Researcher: The target is an Actinomycetes protein of the polyketide cyclase / dehydrase and lipid transport family, and the binder is an antibody Fv.

Target sequence: MSTISESVNVTVPIRAAYDQWTRFETFPQFMKDVEEIRRLADGTLRWTVRIAGVTREFTARITELLPDGRVAWTSLDGPTHAGVVTFRRLDETTTRVTVQLEIDPAGFAGRTGDGPGPLGRRVKGDLQRFKRFIESRYAAGRG

Starting design: VH: EVQLVESGGGLVQPGGSLRLSCAASGYTFSYLKINWVRQAPGKGLEWMGWIFAYNSKAIYADSVKGRFTFSLDTSKSTAYLQMNSLRAEDTAVYYCARDGLYYYLDYWGQGTLVTVSS VL: DIQMTQSPSSLSASVGDRVTITCKASQNIFSFLAWYQQKPGKAPKALIYSASRLQSGVPYRFSGSGSGTDFTLTISSLQPEDFATYYCQQYFITPYTFGQGTKVEIK

In silico complex, binder last:
């Protein structure tokens, strides 16, 4: 089991940062290893992830949607995967986003000799992609 | 300010084709989705789908899948709705609407009327 | 598909009345619910998003509440410009769906 905690500061209001993380179907746009997330009719999420050429699917439940505060989920099947995203207002236009993941890396390291890179570095890269995405999107949508 | 302007509506015979345009201004087109919504005379609103310029992905409602195609010209900040094999039940006012920063339809065009009759 | 059912289908009210419109989803949509106002011959206009947040420029007499499956739009003191048809809409799962509308008419 690996516990990862990474943060990024984004130049968008806290509401914009929070709302983006409630749209799980958009995660593939900034999370490199996530191919697809579908919202199912019962409100659960079907994740498809691809790491080191291995595709895995699992169902997750949204455990918390606290406006402007927290977004959380946990897997119901497949590899252990749980996440909590928290938001802190730094000022009117800047938000600190912290992602905490609990992942069983054995479920994702399927190939001998080529194990995944450090999971913390992968999450940090995802957060930098998130930063670019949300800052560009926020600037584009102000009108 | 943010504006969406539909055009291209008119009278068309059953089985015909028509292309609608949605010209967007007042924001950067490539980071937000354009949704298409129609309203038959005297009826409620029906969501038809969206297209996202960021990755060119489109999602269609079942009622129009296969007959209608969304496309974009990002250099003109314009979305298109190609309608083929039109039927009388496609008679409606067609709106484009963007899903803004918070994913609801925050700005709408004025609509363009499509009438399908013989 | 998620069915959105509004009540009532129509109502008559006087200026100054408190008006309440309800919207019920056929399954949990959390707070992914918007309200729109449409006047005759005009495009819909957004009023409320995320069940309870006001669109910029919308008067404070409009408010929204609810989560899960049961949602309410309230107009605290009806004004002449509020006579319109109101639609709820879920944006949780595609296809996005609207309620059938509630027509608010002058008495």
């Amino acid at each position: 089991m690996s516990t990862i905690s990474e943060s990024v500061n984004v130049t968008v209001p806290i509401r914009a940062a929070y709302d983006q993380w409630t749209r799980f179907e958009t995660f593939p746009q900034f999370m490199k290893d996530v191919e697809e997330i579908r919202r199912l009719a019962d409100g659960t999420l079907r994740w498809t992830v691809r790491i080191a050429g291995v595709t895995r699917e699992f169902t997750a439940r949204i455990t918390e949607l606290l406006p402007d505060g927290r977004v959380a989920w946990t897997s119901l099947d497949g590899p252990t995967h749980a996440g909590v995203v928290t938001f802190r207002r730094l000022d009117e236009t800047t938000t600190r986003v912290t992602v905490q993941l609990e992942i069983d890396p054995a479920g994702f390291a399927g190939r001998t000799g080529d194990g995944p890179g450090p999971l913390g570095r992968r999450v940090k890269g995802d957060l930098q992609r998130f930063k670019r995405f949300i800052e560009s999107r926020y600037a584009a949508g102000r009108g | 300010e943010v504006q969406l302007v539909e055009s291209g509506g008119g009278l068309v015979q059953p089985g015909g084709s028509l292309r609608l345009s949605c010209a967007a201004s007042g924001y950067t087109f490539s980071y937000l989705k354009i949704n298409w919504v129609r309203q038959a005379p005297g009826k409620g609103l029906e969501w038809m789908g969206w297209i996202f310029a960021y990755n060119s992905k489109a999602i269609y409602a079942d009622s129009v899948k296969g007959r209608f195609t969304f496309s974009l010209d990002t250099s003109k900040s314009t979305a298109y709705l190609q309608m083929n094999s039109l039927r009388a039940e496609d008679t409606a006012v067609y709106y484009c609407a963007r899903d803004g920063l918070y994913y609801y339809l925050d700005y709408w065009g004025q609509g363009t009327l499509v009438t399908v009759s013989s | 598909d998620i069915q959105m059912t509004q009540s009532p289908s129509s109502l008559s009210a006087s200026v100054g009345d408190r008006v309440t419109i309800t919207c019920k989803a056929s399954q949990n949509i959390f707070s992914f619910l918007a309200w729109y106002q449409q006047k005759p011959g005009k495009a819909p206009k957004a009023l409320i998003y995320s069940a309870s947040r006001l669109q910029s420029g919308v008067p404070y007499r409009f408010s929204g509440s609810g989560s899960g499956t049961d949602f309410t739009l309230t107009i605290s003191s009806l004004q002449p410009e509020d006579f319109a048809t109101y639609y709820c809409q879920q944006y949780f799962i595609t296809p996005y769906t609207f309620g059938q509308g509630t027509k608010v008419e002058i008495k």

How does it sit?

Modeller: Every structure and outcome here is computed rather than measured. Numbering is sequential along each chain.

Heavy-chain Tyr31 and Leu32 in CDR-H1 join Gly100, Leu101 and Tyr103 in CDR-H3 around target Arg137, on the C-terminal helix. CDR-H3 also reaches the helix bearing target Arg15 and Asp19. The light chain hydrogen-bonds to target Arg15 and Arg23 and lays its Phe30 and Phe32 against target Leu65.

Researcher: How does heavy-chain Leu32 to Asp with Leu101 to Phe compare with the start?

Modeller: It probably underperforms by a wide margin. Both leucines lie against target Arg137, and Leu101 also meets target Tyr138 and Gly141. The mutant has no reliable placement, and this design cannot separate the two mutations.

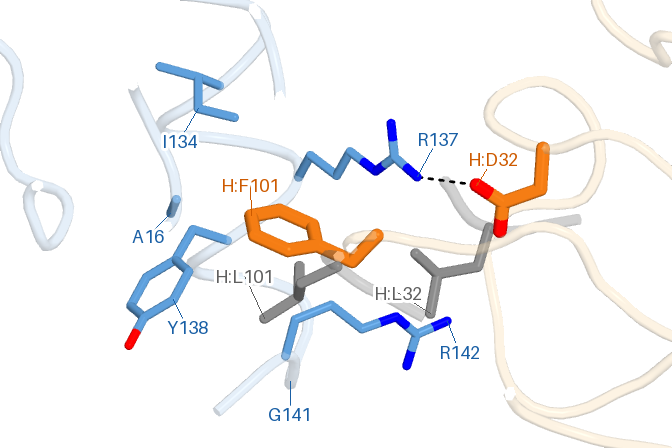
Heavy-chain Leu32 to Asp and Leu101 to Phe near target Arg137 and Tyr138, with old side chains gray, new ones orange and target residues blue. Each close-up shows one of several predicted models, with close polar atoms joined by dashes; some don't hold up in repeat predictions, and the text doesn't count them.

Researcher: Would heavy-chain Gly100 to Trp hold the target more firmly?

Modeller: No, far less firmly, by prediction. The glycine's backbone hydrogen-bonds to target Arg137, whereas tryptophan yields no dependable pose. This part of CDR-H3 may need glycine's small size or flexibility.

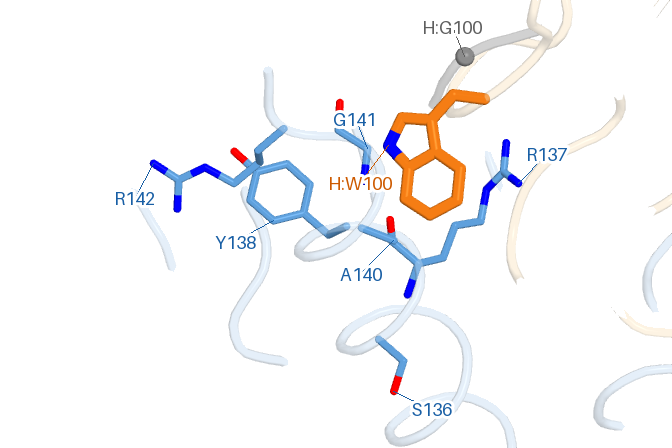
Heavy-chain Gly100 to Trp, overlaid on the earlier pose beside target Arg137 and Gly141.

Researcher: What is your estimate for heavy-chain Gly100 to Pro with Tyr103 to Trp?

Modeller: Binding weakens greatly, by this estimate. Tyr103 hydrogen-bonds to target Gln20 and rests against target Arg23 and Arg137. The mutant's position is uncertain. Proline could distort the loop, or tryptophan could crowd the site.

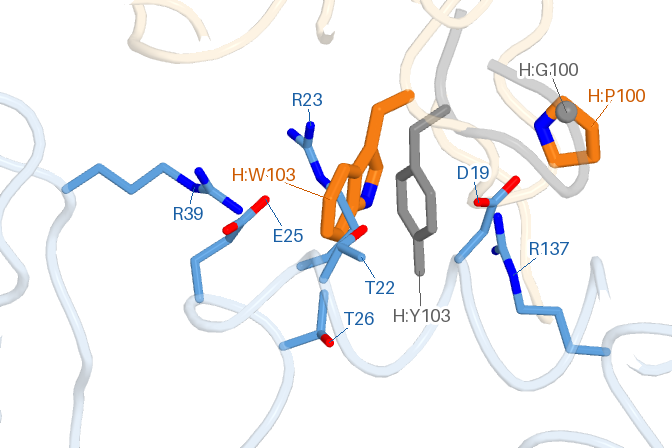
Heavy-chain Gly100 to Pro and Tyr103 to Trp, overlaid on the earlier pose near target Arg23 and Arg137.

Researcher: Is the effect of light-chain Ile93 to Ser on affinity positive, negative or null?

Modeller: Essentially null, as predicted. Both residues touch target Arg39 from CDR-L3, so isoleucine's hydrophobic bulk seems unnecessary. The start remains the parent sequence.

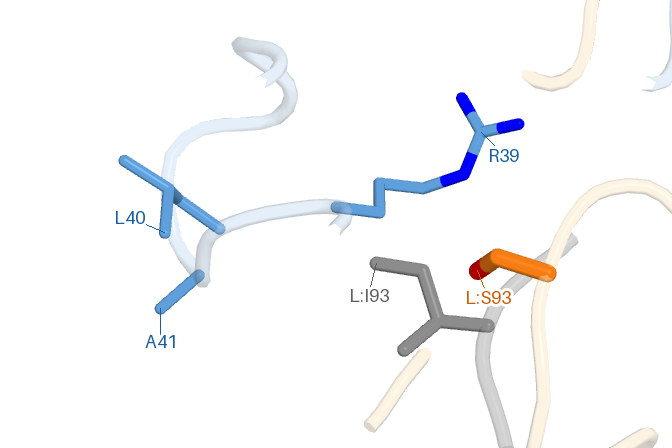
Light-chain Ile93 to Ser beside target Arg39, Leu40 and Ala41.

Researcher: Evaluate heavy-chain Tyr102 to His against the parent sequence.

Modeller: It probably outperforms it, and becomes the new parent sequence. Histidine keeps this CDR-H3 position's packing against target Arg15, Ala16 and Asp19, and adds a hydrogen bond to Asp19. The smaller ring plausibly puts a donor within better reach of the carboxylate.

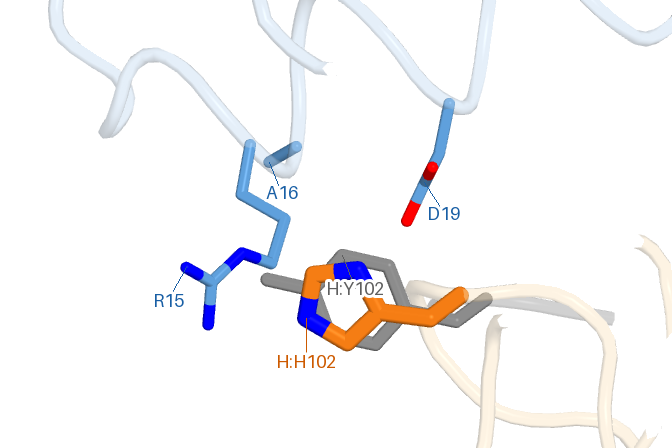
Heavy-chain Tyr102 to His beside target Arg15, Ala16 and Asp19.

Researcher: Would light-chain Tyr96 to Trp give a firmer hold?

Modeller: No, the modelled hold is about as firm as before, and tyrosine stays. Its hydrogen bond from CDR-L3 to target Arg23 gives way to a glancing contact, suggesting that the bond is dispensable.

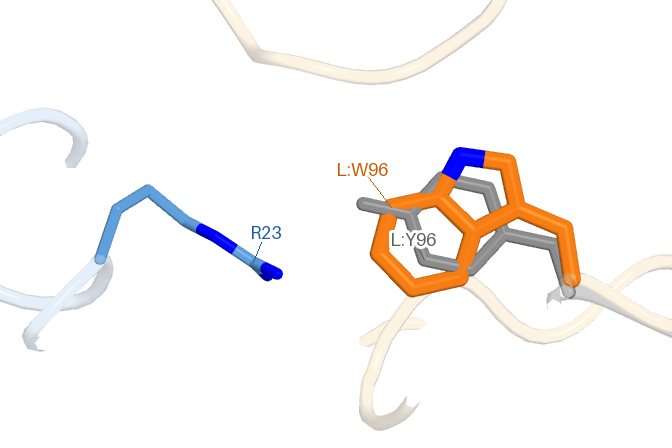
Light-chain Tyr96 to Trp beside target Arg23.

Researcher: Does heavy-chain Arg98 to His with His102 to Lys strengthen, weaken or preserve binding?

Modeller: It weakens it sharply, by this estimate. Arg98 in CDR-H3 hydrogen-bonds to the backbone of target Gly141, and His102 to target Asp19. No trustworthy pose emerges for the mutant. Histidine may lack arginine's reach, or lysine the ring's fit, but neither mutation is isolated.

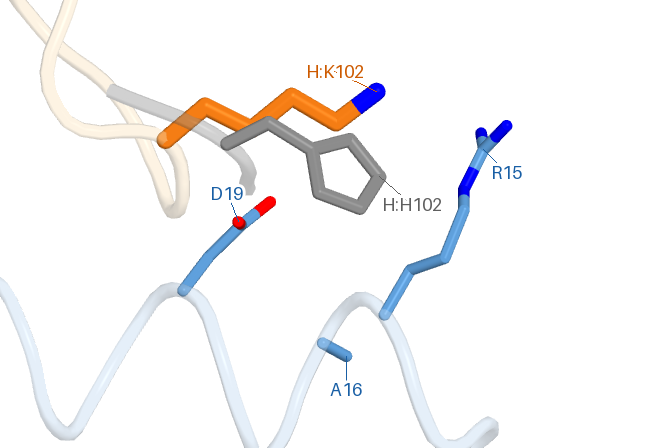
Heavy-chain His102 to Lys beside target Arg15, Ala16 and Asp19.

Researcher: What effect does heavy-chain Leu32 to Asp alone have on affinity?

Modeller: A strongly negative one, in the prediction. Packing against target Arg137 becomes a salt bridge, and heavy-chain Lys33 gains another with target Glu25. However, heavy-chain Thr28 and Arg98 lose their hydrogen bonds to target Ala140 and Gly141, and heavy-chain Tyr54 leaves target Phe133. The charge pairing apparently comes at the expense of the surrounding fit.

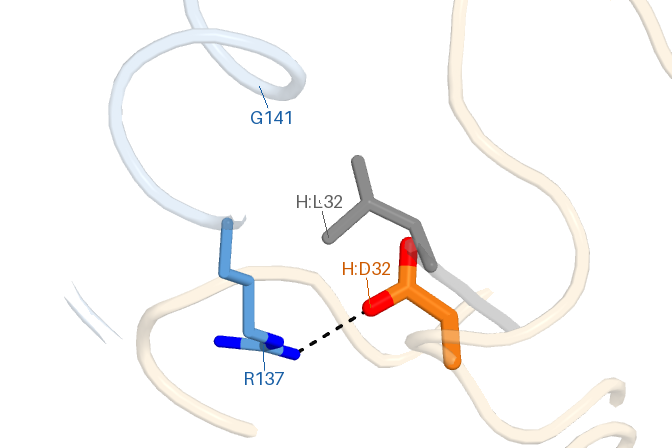
Heavy-chain Leu32 to Asp beside target Arg137 and Gly141.

Researcher: How does heavy-chain Leu32 to Glu compare with the parent sequence?

Modeller: It probably falls far short. The same salt bridges form, and heavy-chain Trp50 and Phe52 gain contacts with target Glu25 and Thr26. But heavy-chain Thr28 parts from target Ala140, and heavy-chain Tyr31 loses its backbone hydrogen bond to target Arg137. Both acids seem to unseat CDR-H1 where nonpolar leucine fits.

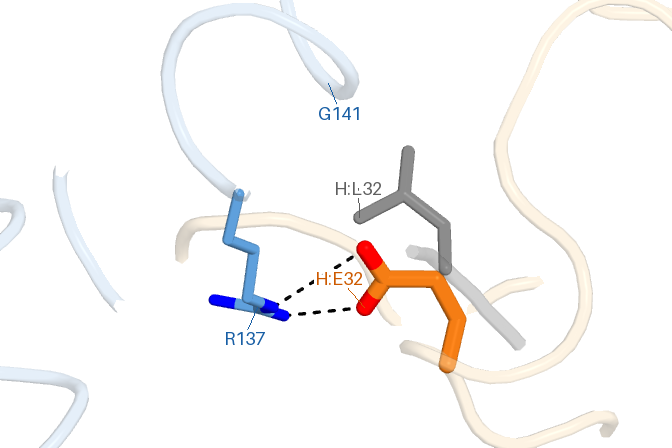
Heavy-chain Leu32 to Glu beside target Arg137 and Gly141.

Researcher: With heavy-chain Tyr54 to Asn, would the binder grip more firmly?

Modeller: No, about as firmly, by prediction, so the parent sequence stays. The CDR-H2 tyrosine leans on target Gln29 and Phe133, while asparagine finds no lasting partner. Light-chain Phe92 also loses touch with target Gly43. These contacts appear to contribute little.

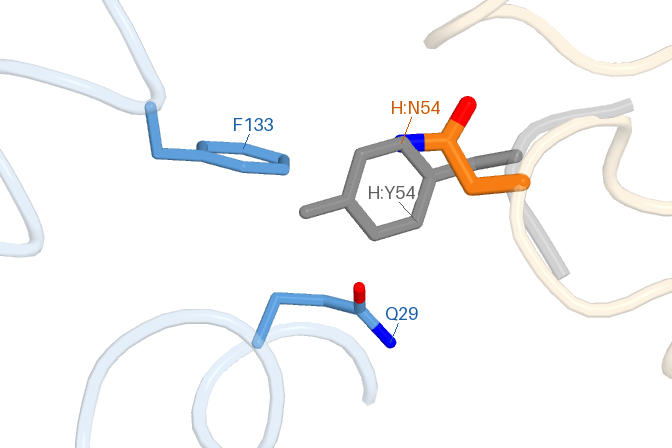
Heavy-chain Tyr54 to Asn beside target Gln29 and Phe133.

Researcher: What is your estimate for heavy-chain Leu101 to Ile with light-chain Ser50 to His?

Modeller: Predicted binding strengthens, and both mutations carry forward. Isoleucine keeps contact with target Tyr138 and Gly141 but gives up Arg137. In CDR-L2, histidine reaches target Pro67, where serine has no consistent contact, and light-chain Arg53 gains a salt bridge with target Asp19. The larger residue may fill a gap, though either mutation could account for the gain.

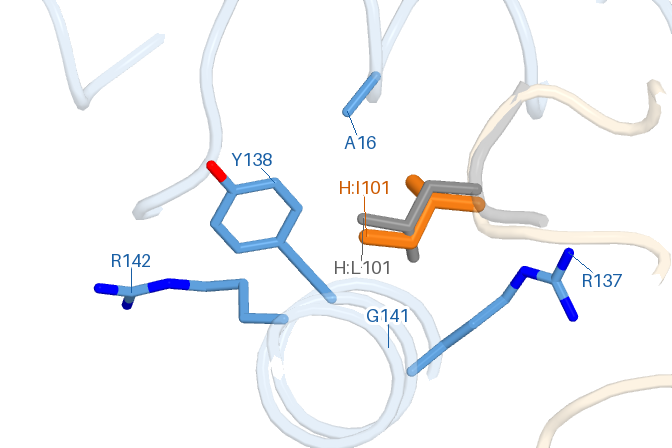
Heavy-chain Leu101 to Ile beside target Arg137, Tyr138 and Gly141.

Researcher: Is heavy-chain Tyr54 to Thr with Tyr103 to Leu positive, negative or null for affinity?

Modeller: Strongly negative, as computed. In the parent sequence, Tyr54 touches target Phe133, while Tyr103 hydrogen-bonds to target Gln20 and Arg137 and lies against Arg23. The mutant cannot be placed reliably. Since position 54 tolerates asparagine, suspicion falls on losing Tyr103's ring and hydroxyl, but that is an inference.

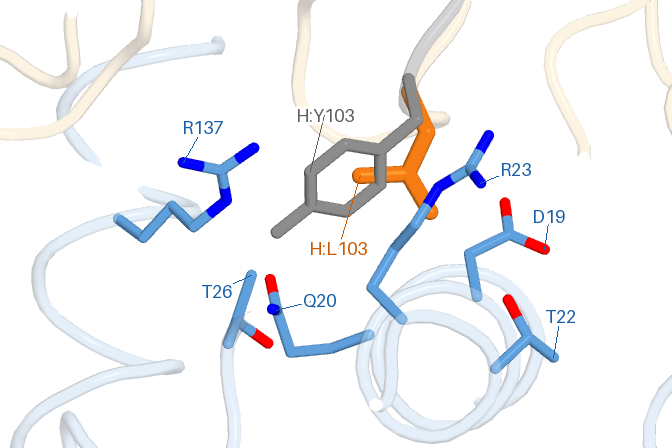
Heavy-chain Tyr103 to Leu among target Gln20, Arg23 and Arg137.

Researcher: Evaluate heavy-chain Gly100 to Gln against the parent sequence.

Modeller: It probably performs far worse. Glycine bonds through its backbone to target Arg137, but glutamine gives no convincing pose. Alongside the tryptophan and proline designs, this suggests little tolerance for a side chain here.

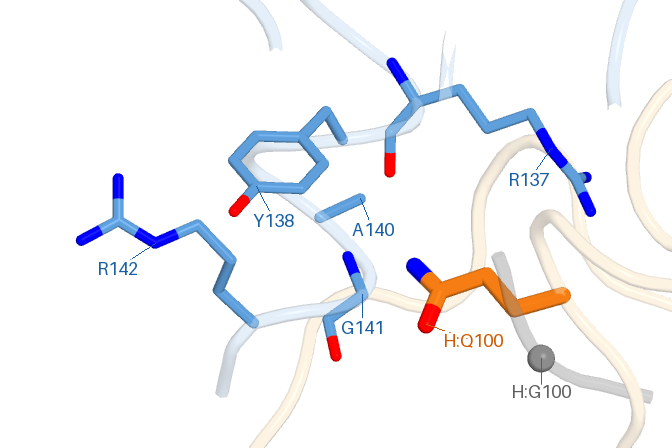
Heavy-chain Gly100 to Gln, overlaid on the earlier pose near target Arg137 and Gly141.

Researcher: Would light-chain Tyr91 to Asp hold the target more firmly?

Modeller: Yes, more firmly, as modelled, and it carries forward. This CDR-L3 position keeps its backbone hydrogen bond to target Arg23 and adds a salt bridge to it, plausibly the source of the gain.

Nearby, heavy-chain Ile101, heavy-chain Tyr103 and light-chain Phe32 gain packing with target Arg142, Asp19 and Arg23, respectively. Heavy-chain His102 loses packing with target Asp19, light-chain His50 leaves target Pro67, and light-chain Tyr96 loses its bond to target Arg23.

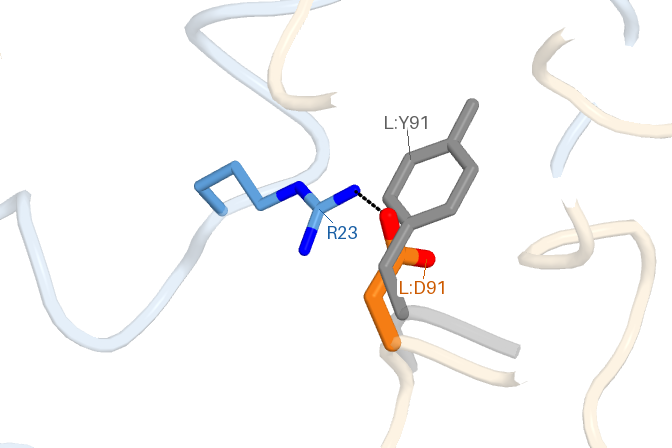
Light-chain Tyr91 to Asp beside target Arg23.

Researcher: Which design is best overall?

Modeller: The one combining heavy-chain Leu101 to Ile and Tyr102 to His with light-chain Ser50 to His and Tyr91 to Asp. It is predicted to be far better than the start, with a confidently modelled interface.

Final design: VH: EVQLVESGGGLVQPGGSLRLSCAASGYTFSYLKINWVRQAPGKGLEWMGWIFAYNSKAIYADSVKGRFTFSLDTSKSTAYLQMNSLRAEDTAVYYCARDGIHYYLDYWGQGTLVTVSS VL: DIQMTQSPSSLSASVGDRVTITCKASQNIFSFLAWYQQKPGKAPKALIYHASRLQSGVPYRFSGSGSGTDFTLTISSLQPEDFATYYCQQDFITPYTFGQGTKVEIK

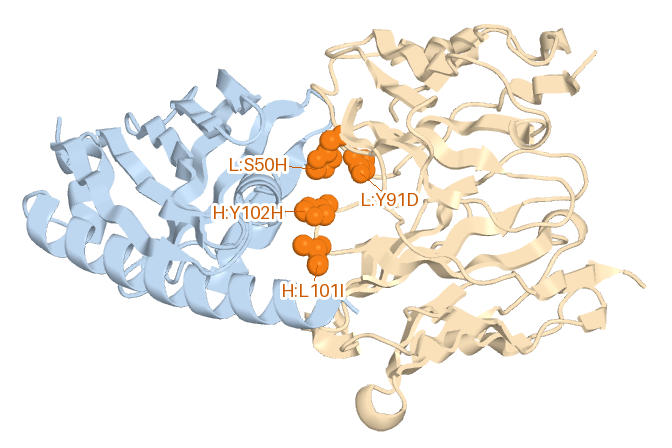
The final complex, with the target pale blue, the binder pale orange and side chains that differ from the start as orange spheres.

Researcher: What does this target want from a binder?

Modeller: The predictions favor a close fit around target Arg137 and its helix. On the heavy chain, that means nonpolar Leu32, glycine at 100 and an aliphatic residue at 101, with Thr28 and Arg98 bonding to the target backbone. Heavy-chain Tyr103 links this patch to target Gln20 and Arg23. The evidence for positions 98, 101 and 103 comes only from contacts and paired mutations.

They also favor complementary partners for target Asp19 and Arg23. In the final model, heavy-chain His102 and light-chain His50 and Arg53 engage the aspartate, while light-chain Asp91 pairs with the arginine. Heavy-chain 54 and light-chain 93 and 96 look more forgiving.

Avoid replacing heavy-chain Gly100 or putting an acid at heavy-chain 32. In these predictions, a new salt bridge helps when the fit along the target's C-terminal helix survives.